A charged and aromatic epitope: redesigning a nanobody against a lysozyme inhibitor domain

The target was the C-type lysozyme inhibitor domain-containing protein from Bordetella, possibly one domain of a longer chain. The site poses a mixed chemical problem. Its strands present aromatic and aliphatic side chains that favour close, greasy contact, but arginines stand among them, with an aspartate nearby. A binder must therefore cover hydrophobic surface and also place charge correctly. The binder was a nanobody, which meets its target mainly through three loops, CDR1 to CDR3. All structures and binding outcomes described here were computed from predicted interfaces; none has been measured.

Target sequence: MFVAAQAPEAPVYLECIVDRPNRKYPFKVTIDEQHQFVTFEDSGSNFVYRLPATFSASTVSFIYERYGSGPAYQISRVDLSVKETFAAVGQTSPGKCSMQKVEKRAF

Starting nanobody sequence: QVQLVESGGGLVRTGGSLRLSCAASGSIFGMYYAKWYRQAPGLQREWIATIADPRHIKYASSVEGRFTGSRENEETVYLYLNNLEPEDTAVYYCEVTLWYTDESYWGQGTQVTVSS

Here is the predicted structure of the unmutated complex.
Amino acid sequence: MFVAAQAPEAPVYLECIVDRPNRKYPFKVTIDEQHQFVTFEDSGSNFVYRLPATFSASTVSFIYERYGSGPAYQISRVDLSVKETFAAVGQTSPGKCSMQKVEKRAF
Amino acid sequence: QVQLVESGGGLVRTGGSLRLSCAASGSIFGMYYAKWYRQAPGLQREWIATIADPRHIKYASSVEGRFTGSRENEETVYLYLNNLEPEDTAVYYCEVTLWYTDESYWGQGTQVTVSS
Repeated sequence: MFVAAQAPEAPVYLECIVDRPNRKYPFKVTIDEQHQFVTFEDSGSNFVYRLPATFSASTVSFIYERYGSGPAYQISRVDLSVKETFAAVGQTSPGKCSMQKVEKRAF
Repeated sequence: QVQLVESGGGLVRTGGSLRLSCAASGSIFGMYYAKWYRQAPGLQREWIATIADPRHIKYASSVEGRFTGSRENEETVYLYLNNLEPEDTAVYYCEVTLWYTDESYWGQGTQVTVSS
């Protein structure tokens, strides 16, 4: 007797650039809708974070917050635009994401 | 405006311990992450540790296992120096990067001297 497991939906791999007032901020994010989290690769500190994420039909939202500060992100599932918000200082910065390029393996 | 103050240095015997602190003060938010460096006389500045939060800390191999970084709030980071040796004698510096400006700030340094 064989029971076929349904394959999980593949994660989405994005590269994003946010236009902060004084520089562009790049980051990578892996979106896992099945498990309701993202994996955020912070280019500033070079650490990687697993963050809970909220999914709607049109957006994915998550917060990269430490000690009451840090950004919140909202990524459009439609056009891959991103909004970064630092609520404590009222700063909102726009940006864009694109699919990460993945090397193809021979085997 | 952000001001950085390192403290906790001093004279200690071989095998001793010190706690260094780096306090960022100012009107705001938000120490993004901090790095510790040291510079002994006649040598280049050496990176020691990067501290973002309690679960995200990296160390240089030269100090791993003896030094421990910590951060419990947005204003202060620590570096615990254990099993000190004379070769650890240096001025220790903290570099702090802020969230919203993405700029780095350095303190004036704190002297650590380890006697035989």

Numbering runs sequentially along each chain. In the starting model, the binder's CDR1 lay near the target's D42 and G44, CDR2 near F47, Y49 and R66, and CDR3 near R20, R23 and the surface around F86. Each design below was built on the best design so far.

The first design combined A52P, D53S and H56Y, all in CDR2. A52 packed on the target's F47, D53 paired with R66 and hydrogen-bonded to Y49, and H56 lay on F47 and Y49 while hydrogen-bonding to the backbone of V48. Binding was predicted to deteriorate severely versus the starting design, which was kept. The model gave no reliable placement for the new side chains. Serine's lack of charge opposite R66 may have contributed.

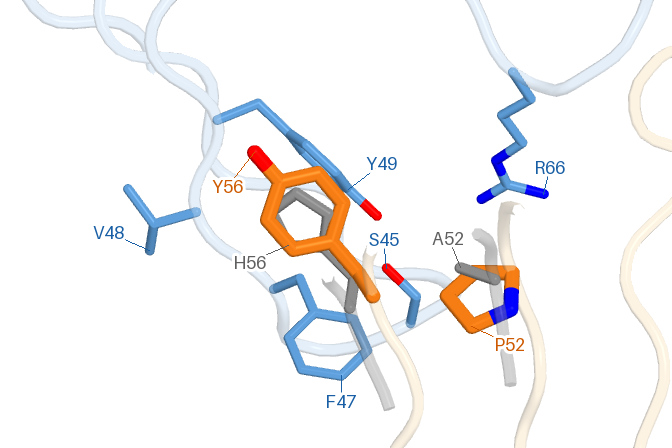
Close-up of H56Y and A52P near the target's F47, Y49 and R66, with the old side chains gray, the new ones orange and the target's residues blue. Only one of the repeated predictions is pictured each time, with dashes for its possible hydrogen bonds; the description keeps to bonds found in a majority of the models.

The next design changed CDR1 through Y32F and Y33G. Y32 hydrogen-bonded to the target's D42, and Y33 packed on G44 and S45 and hydrogen-bonded to the backbone of G44. After these substitutions, the binder was expected to show a large loss in affinity, and neither was kept. No dependable contacts were modelled. Glycine has no side chain with which to replace Y33's contacts, a probable part of the loss.

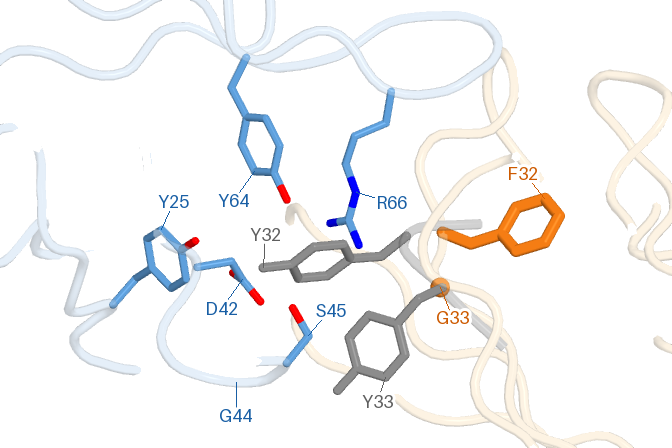
Close-up of Y32F and Y33G near the target's D42, G44 and S45.

G30R, Y32E and R55E were then introduced together. G30 in CDR1 only grazed the target's S69, Y32 had the contacts just described, and R55 in CDR2 had no steady contact. What the three produced, where the target is concerned, was tighter predicted binding, and all were carried forward. R30 packed on S69, while E32 formed a salt bridge with R66 despite lying near the like-charged D42. D53 lost its own salt bridge with R66. The new charge pair may have helped, but the separate contributions are unknown.

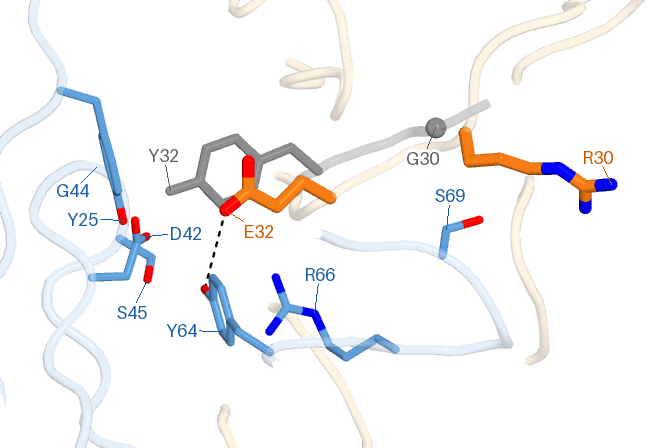
Close-up of Y32E and G30R near the target's D42, R66 and S69.

R30K was next paired with Y100K. R30 packed on the target's S69, and Y100 in CDR3 packed on F86, A88 and V89. The predicted call was much worse, so both were dropped. The new contacts could not be resolved. Lysine lacks the aromatic ring that Y100 set against this largely hydrophobic patch, which may explain some of the loss.

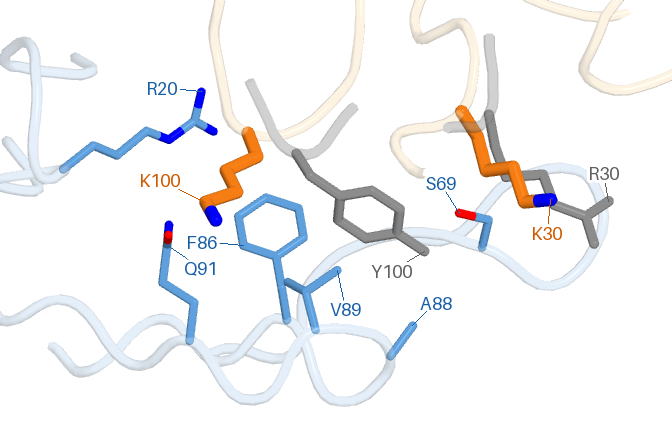
Close-up of Y100K and R30K near the target's F86, V89 and S69.

E32Q and H56Q followed. E32 paired with the target's R66, and H56 held F47, Y49 and the backbone of V48. Binding was predicted to deteriorate greatly versus the best design so far, which stayed unchanged. The interface was not modelled with confidence. Glutamine is polar but has no ring to lay on F47 and Y49, a possible weakness at position 56.

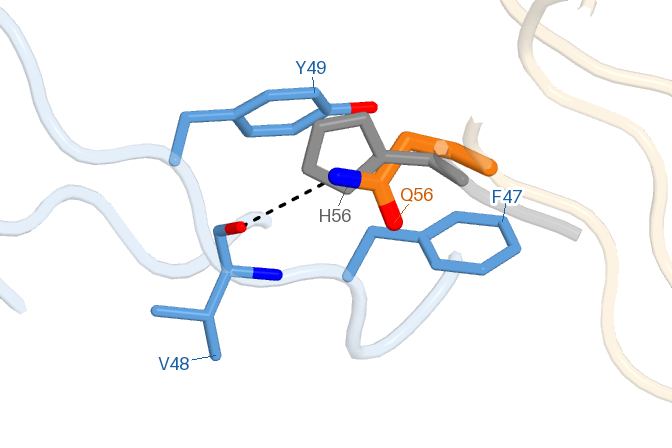
Close-up of H56Q near the target's F47, V48 and Y49.

Another CDR2 design joined H56Y to I57V. H56 had the same contacts as before, and I57 made only marginal contact with the target's F47. After this pair, the binder was expected to show a large loss in affinity, and the substitutions were set aside. No trustworthy arrangement emerged. Tyrosine keeps a ring but is larger than histidine, so a poor fit at position 56 is conceivable.

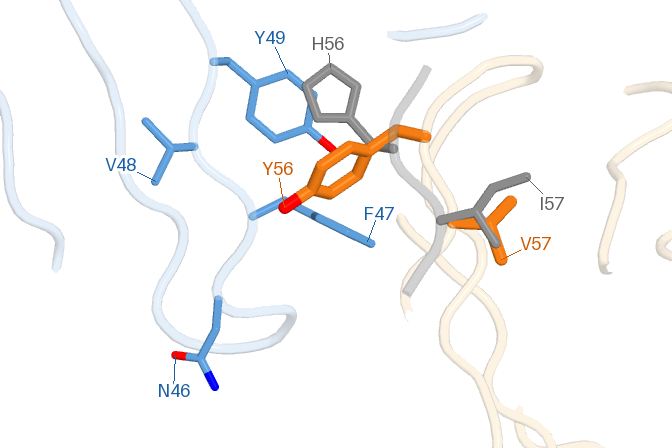
Close-up of H56Y and I57V near the target's F47, V48 and Y49, laid onto the earlier design's pose.

H56Y was then combined with W99S and Y100H. Besides H56's contacts, this altered W99, which covered the target's Y64, E65, R66, S69, G70, P71 and F86, and Y100, which packed on F86, A88 and V89. What the three produced, where the target is concerned, was far weaker predicted binding, and none was retained. The modelled contacts were unreliable. Serine is much too small to cover tryptophan's broad surface, a likely contributor.

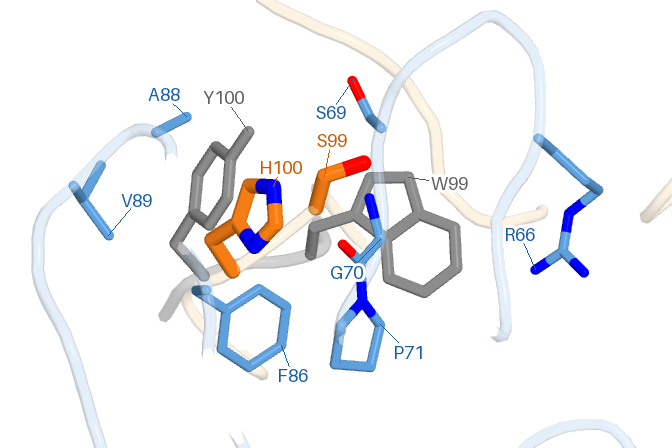
Close-up of W99S and Y100H near the target's S69, P71 and F86, laid onto the earlier design's pose.

Y33R, D53W and P54F came next. Y33 engaged the target's G44 and S45, D53 packed on R66, and P54 only brushed Y67. The predicted call was much worse, and the best design so far remained in place. Again, no confident contacts could be assigned. Tryptophan removes the negative charge that D53 held beside R66, which may have mattered.

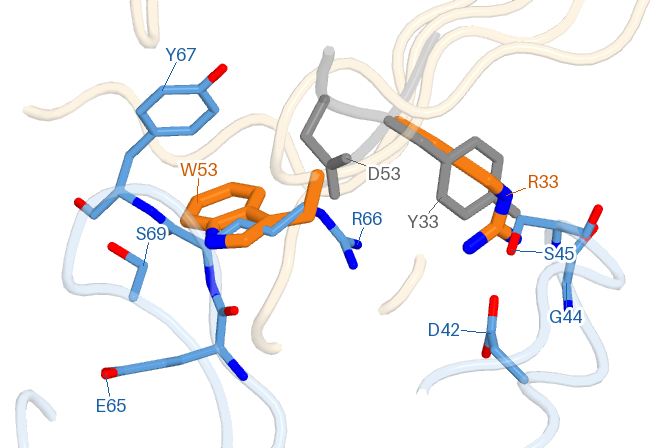
Close-up of D53W and Y33R near the target's G44, S45 and R66, laid onto the earlier design's pose.

D53G and Y100K were tested together. D53 packed on the target's R66, and Y100 on F86, A88 and V89. Binding was predicted to deteriorate sharply versus the best design so far, and neither substitution was adopted. The model left their new contacts undefined. One side chain was removed and one aromatic ring lost, so both changes may have cost contact.

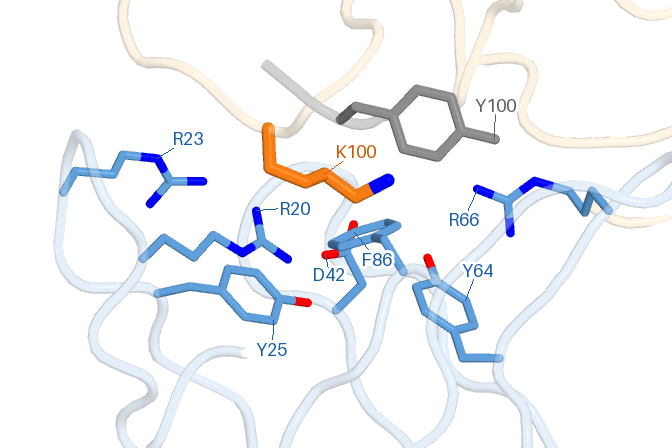
Close-up of Y100K near the target's R20, R66 and F86, laid onto the earlier design's pose.

A52G and H56K returned to CDR2. A52 packed on the target's F47 and R66, while H56 contacted F47, Y49 and the backbone of V48. After this pair, the binder was expected to show a large loss in affinity, and both were discarded. Their placement was uncertain. Lysine brings a flexible, charged chain where a ring had lain on F47 and Y49, a plausible disadvantage.

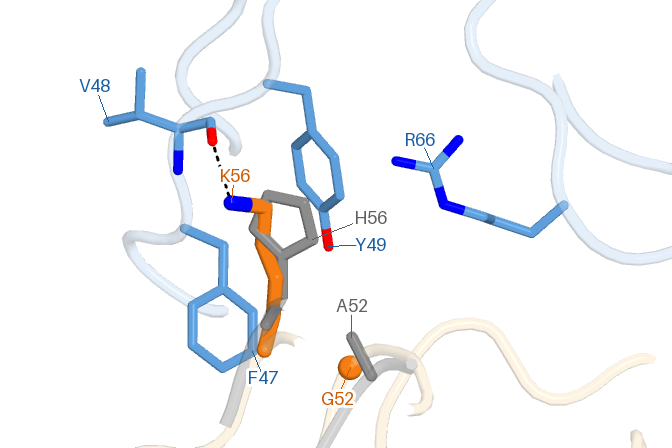
Close-up of H56K and A52G near the target's F47, Y49 and R66.

The next design carried D53K, P54M and D102S. D53 packed on the target's R66, P54 skimmed Y67, and D102 in CDR3 formed salt bridges with R20 and R23. What these produced, where the target is concerned, was far weaker predicted binding, and the earlier residues were kept. No settled interface was found. K53 would put positive charge near R66, while S102 would give up the charge facing two arginines; either could hurt.

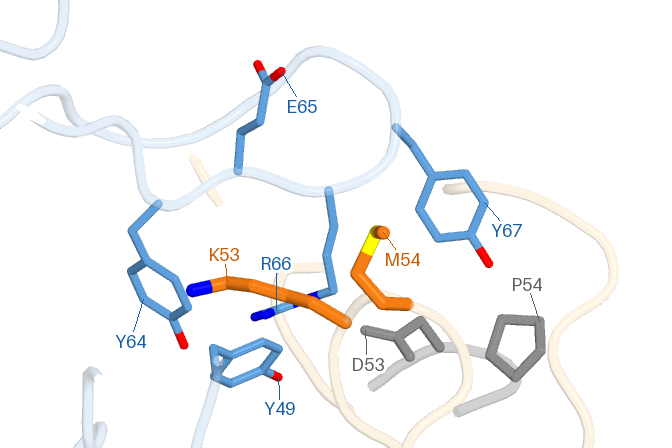
Close-up of D53K and P54M near the target's R66 and Y67, laid onto the earlier design's pose.

H56I was joined with T101H. H56 had its usual contacts with the target's F47, Y49 and V48, and T101 in CDR3 made only slight contact with N22. The predicted call was much worse, and neither was carried forward. The new contacts remained unclear. Isoleucine is hydrophobic but cannot replace the side-chain hydrogen bond to V48's backbone, a possible reason.

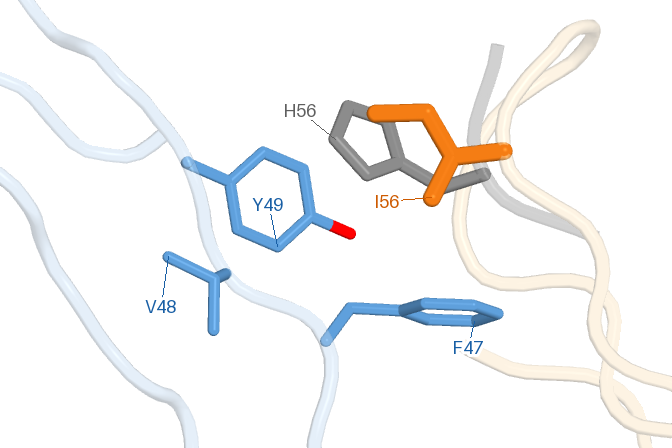
Close-up of H56I near the target's F47, V48 and Y49, laid onto the earlier design's pose.

A52L and D102E were then combined. A52 packed on the target's F47 and R66, and D102 bridged R20 and R23. Binding was predicted to deteriorate markedly versus the best design so far, which was left unaltered. No firm contacts were modelled. Glutamate preserves the negative charge, so leucine's greater bulk at position 52 is the more likely problem, though the pair does not prove it.

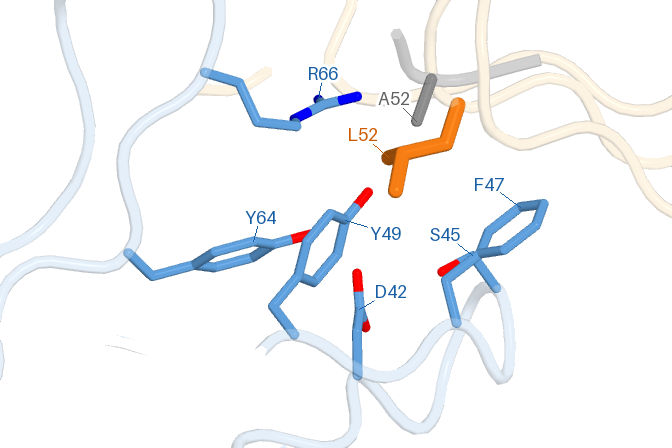
Close-up of A52L near the target's F47, Y49 and R66.

R30N and A52G formed another pair. R30 packed on the target's S69, and A52 on F47 and R66. After these substitutions, the binder was expected to show a large loss in affinity, and both were rejected. The model could not place them reliably. Glycine removes alanine's small hydrophobic side chain, which may have weakened the contact with F47.

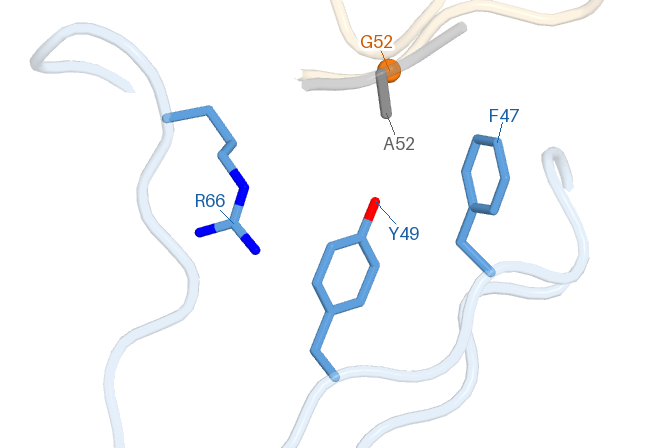
Close-up of A52G near the target's F47, Y49 and R66.

R30G restored the starting glycine and was paired with D102E. R30 packed on the target's S69, and D102 bridged R20 and R23. What the pair produced, where the target is concerned, was tighter predicted binding, and both were carried forward. G30 had no steady contact. E102 kept the salt bridge with R20 and packed on R23, but lay near the like-charged D42. I28 and F29 newly packed on V89, while E32 lost its salt bridge with R66. These mixed changes do not clearly explain the gain.

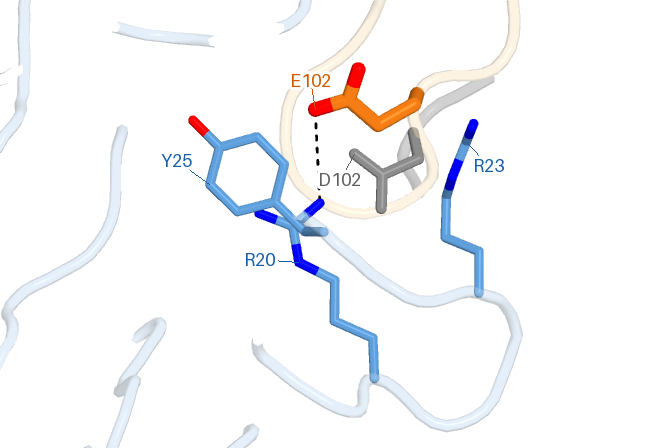
Close-up of D102E near the target's R20 and R23.

H56F, W99Q and Y100H were next. H56 and W99 still covered the target's F47 and F86 regions, respectively, while Y100 now packed on R20, F86 and Q91 and hydrogen-bonded to Q91. The predicted call was much worse, and all three were abandoned. No convincing contacts resulted. Glutamine cannot supply tryptophan's broad aromatic surface, probably one source of the loss.

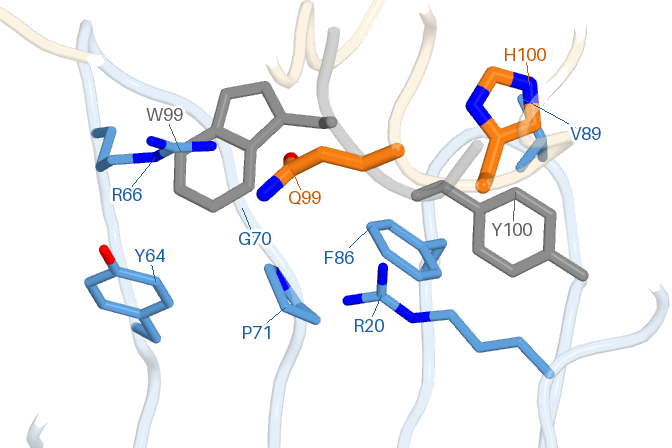
Close-up of W99Q and Y100H near the target's R20, P71 and F86.

E32K was introduced with P54K. E32 lay near the target's like-charged D42 and made a backbone hydrogen bond to R66; P54 barely met Y67. Binding was predicted to improve over the best design so far, and both lysines were carried forward. K32 formed a salt bridge with D42 and packed on Y64, while K54 still made only marginal contact. Replacing repulsion with attraction at D42 is the likeliest reason, although the two were not tested apart.

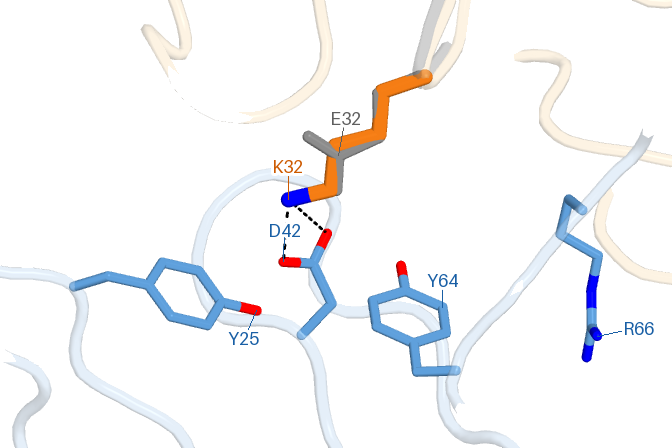
Close-up of E32K near the target's D42, Y64 and R66.

K32F, H56Q and W99N were then combined. K32 paired with the target's D42, H56 held the F47 region, and W99 covered the surface from Y64 to F86. After these substitutions, the binder was expected to show a large loss in affinity, and none was kept. The model offered no dependable interface. Phenylalanine cannot form K32's salt bridge, and asparagine lacks tryptophan's surface; both may have contributed.

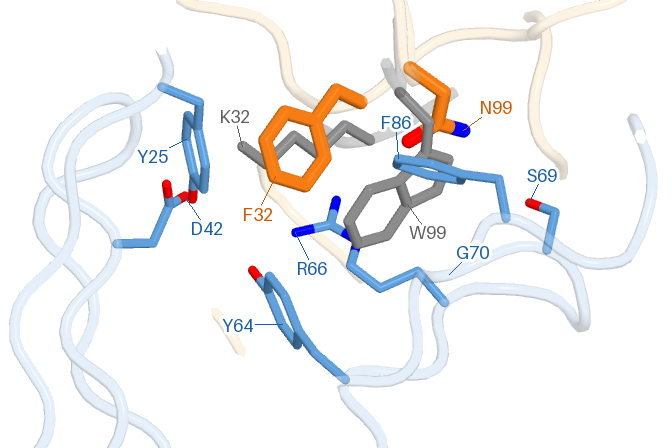
Close-up of W99N and K32F near the target's D42, R66 and F86.

The overall best was therefore the design that gained K32 and K54. It differs from the start by Y32K, P54K, R55E and D102E, and its binding was predicted to be far better than the starting design's.

Final nanobody sequence: QVQLVESGGGLVRTGGSLRLSCAASGSIFGMKYAKWYRQAPGLQREWIATIADKEHIKYASSVEGRFTGSRENEETVYLYLNNLEPEDTAVYYCEVTLWYTEESYWGQGTQVTVSS

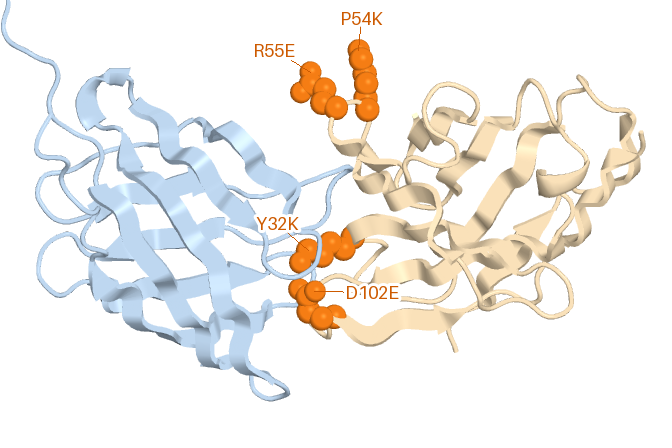
The whole final complex, with the target pale blue, the binder pale orange and the side chains that differ from the start shown as orange spheres.

The predictions favour a binder that matches charge at the edges of the site and keeps compact or aromatic contacts between them. At position 32, lysine suits the target's D42; glutamate was tolerated earlier, but phenylalanine and glutamine appeared only in losing combinations. An acid at 102 suits R20, with glutamate present in the final design, and an acid at 53 suits R66. Every replacement of D53 accompanied a large predicted loss.

Among the hydrophobic contacts, W99 should stay large and aromatic against the surface from Y64 to F86, and Y100 should keep its ring and its polar group near F86 and Q91. Y33 is best retained beside G44. H56 seems to need both a ring and hydrogen-bonding ability in a modest size: tyrosine, phenylalanine, glutamine, lysine and isoleucine all featured in losing designs. Alanine at 52 appears to fit F47 better than glycine, proline or leucine. Since these losses came from combined substitutions, they advise caution at each position and do not prove that any single change is harmful.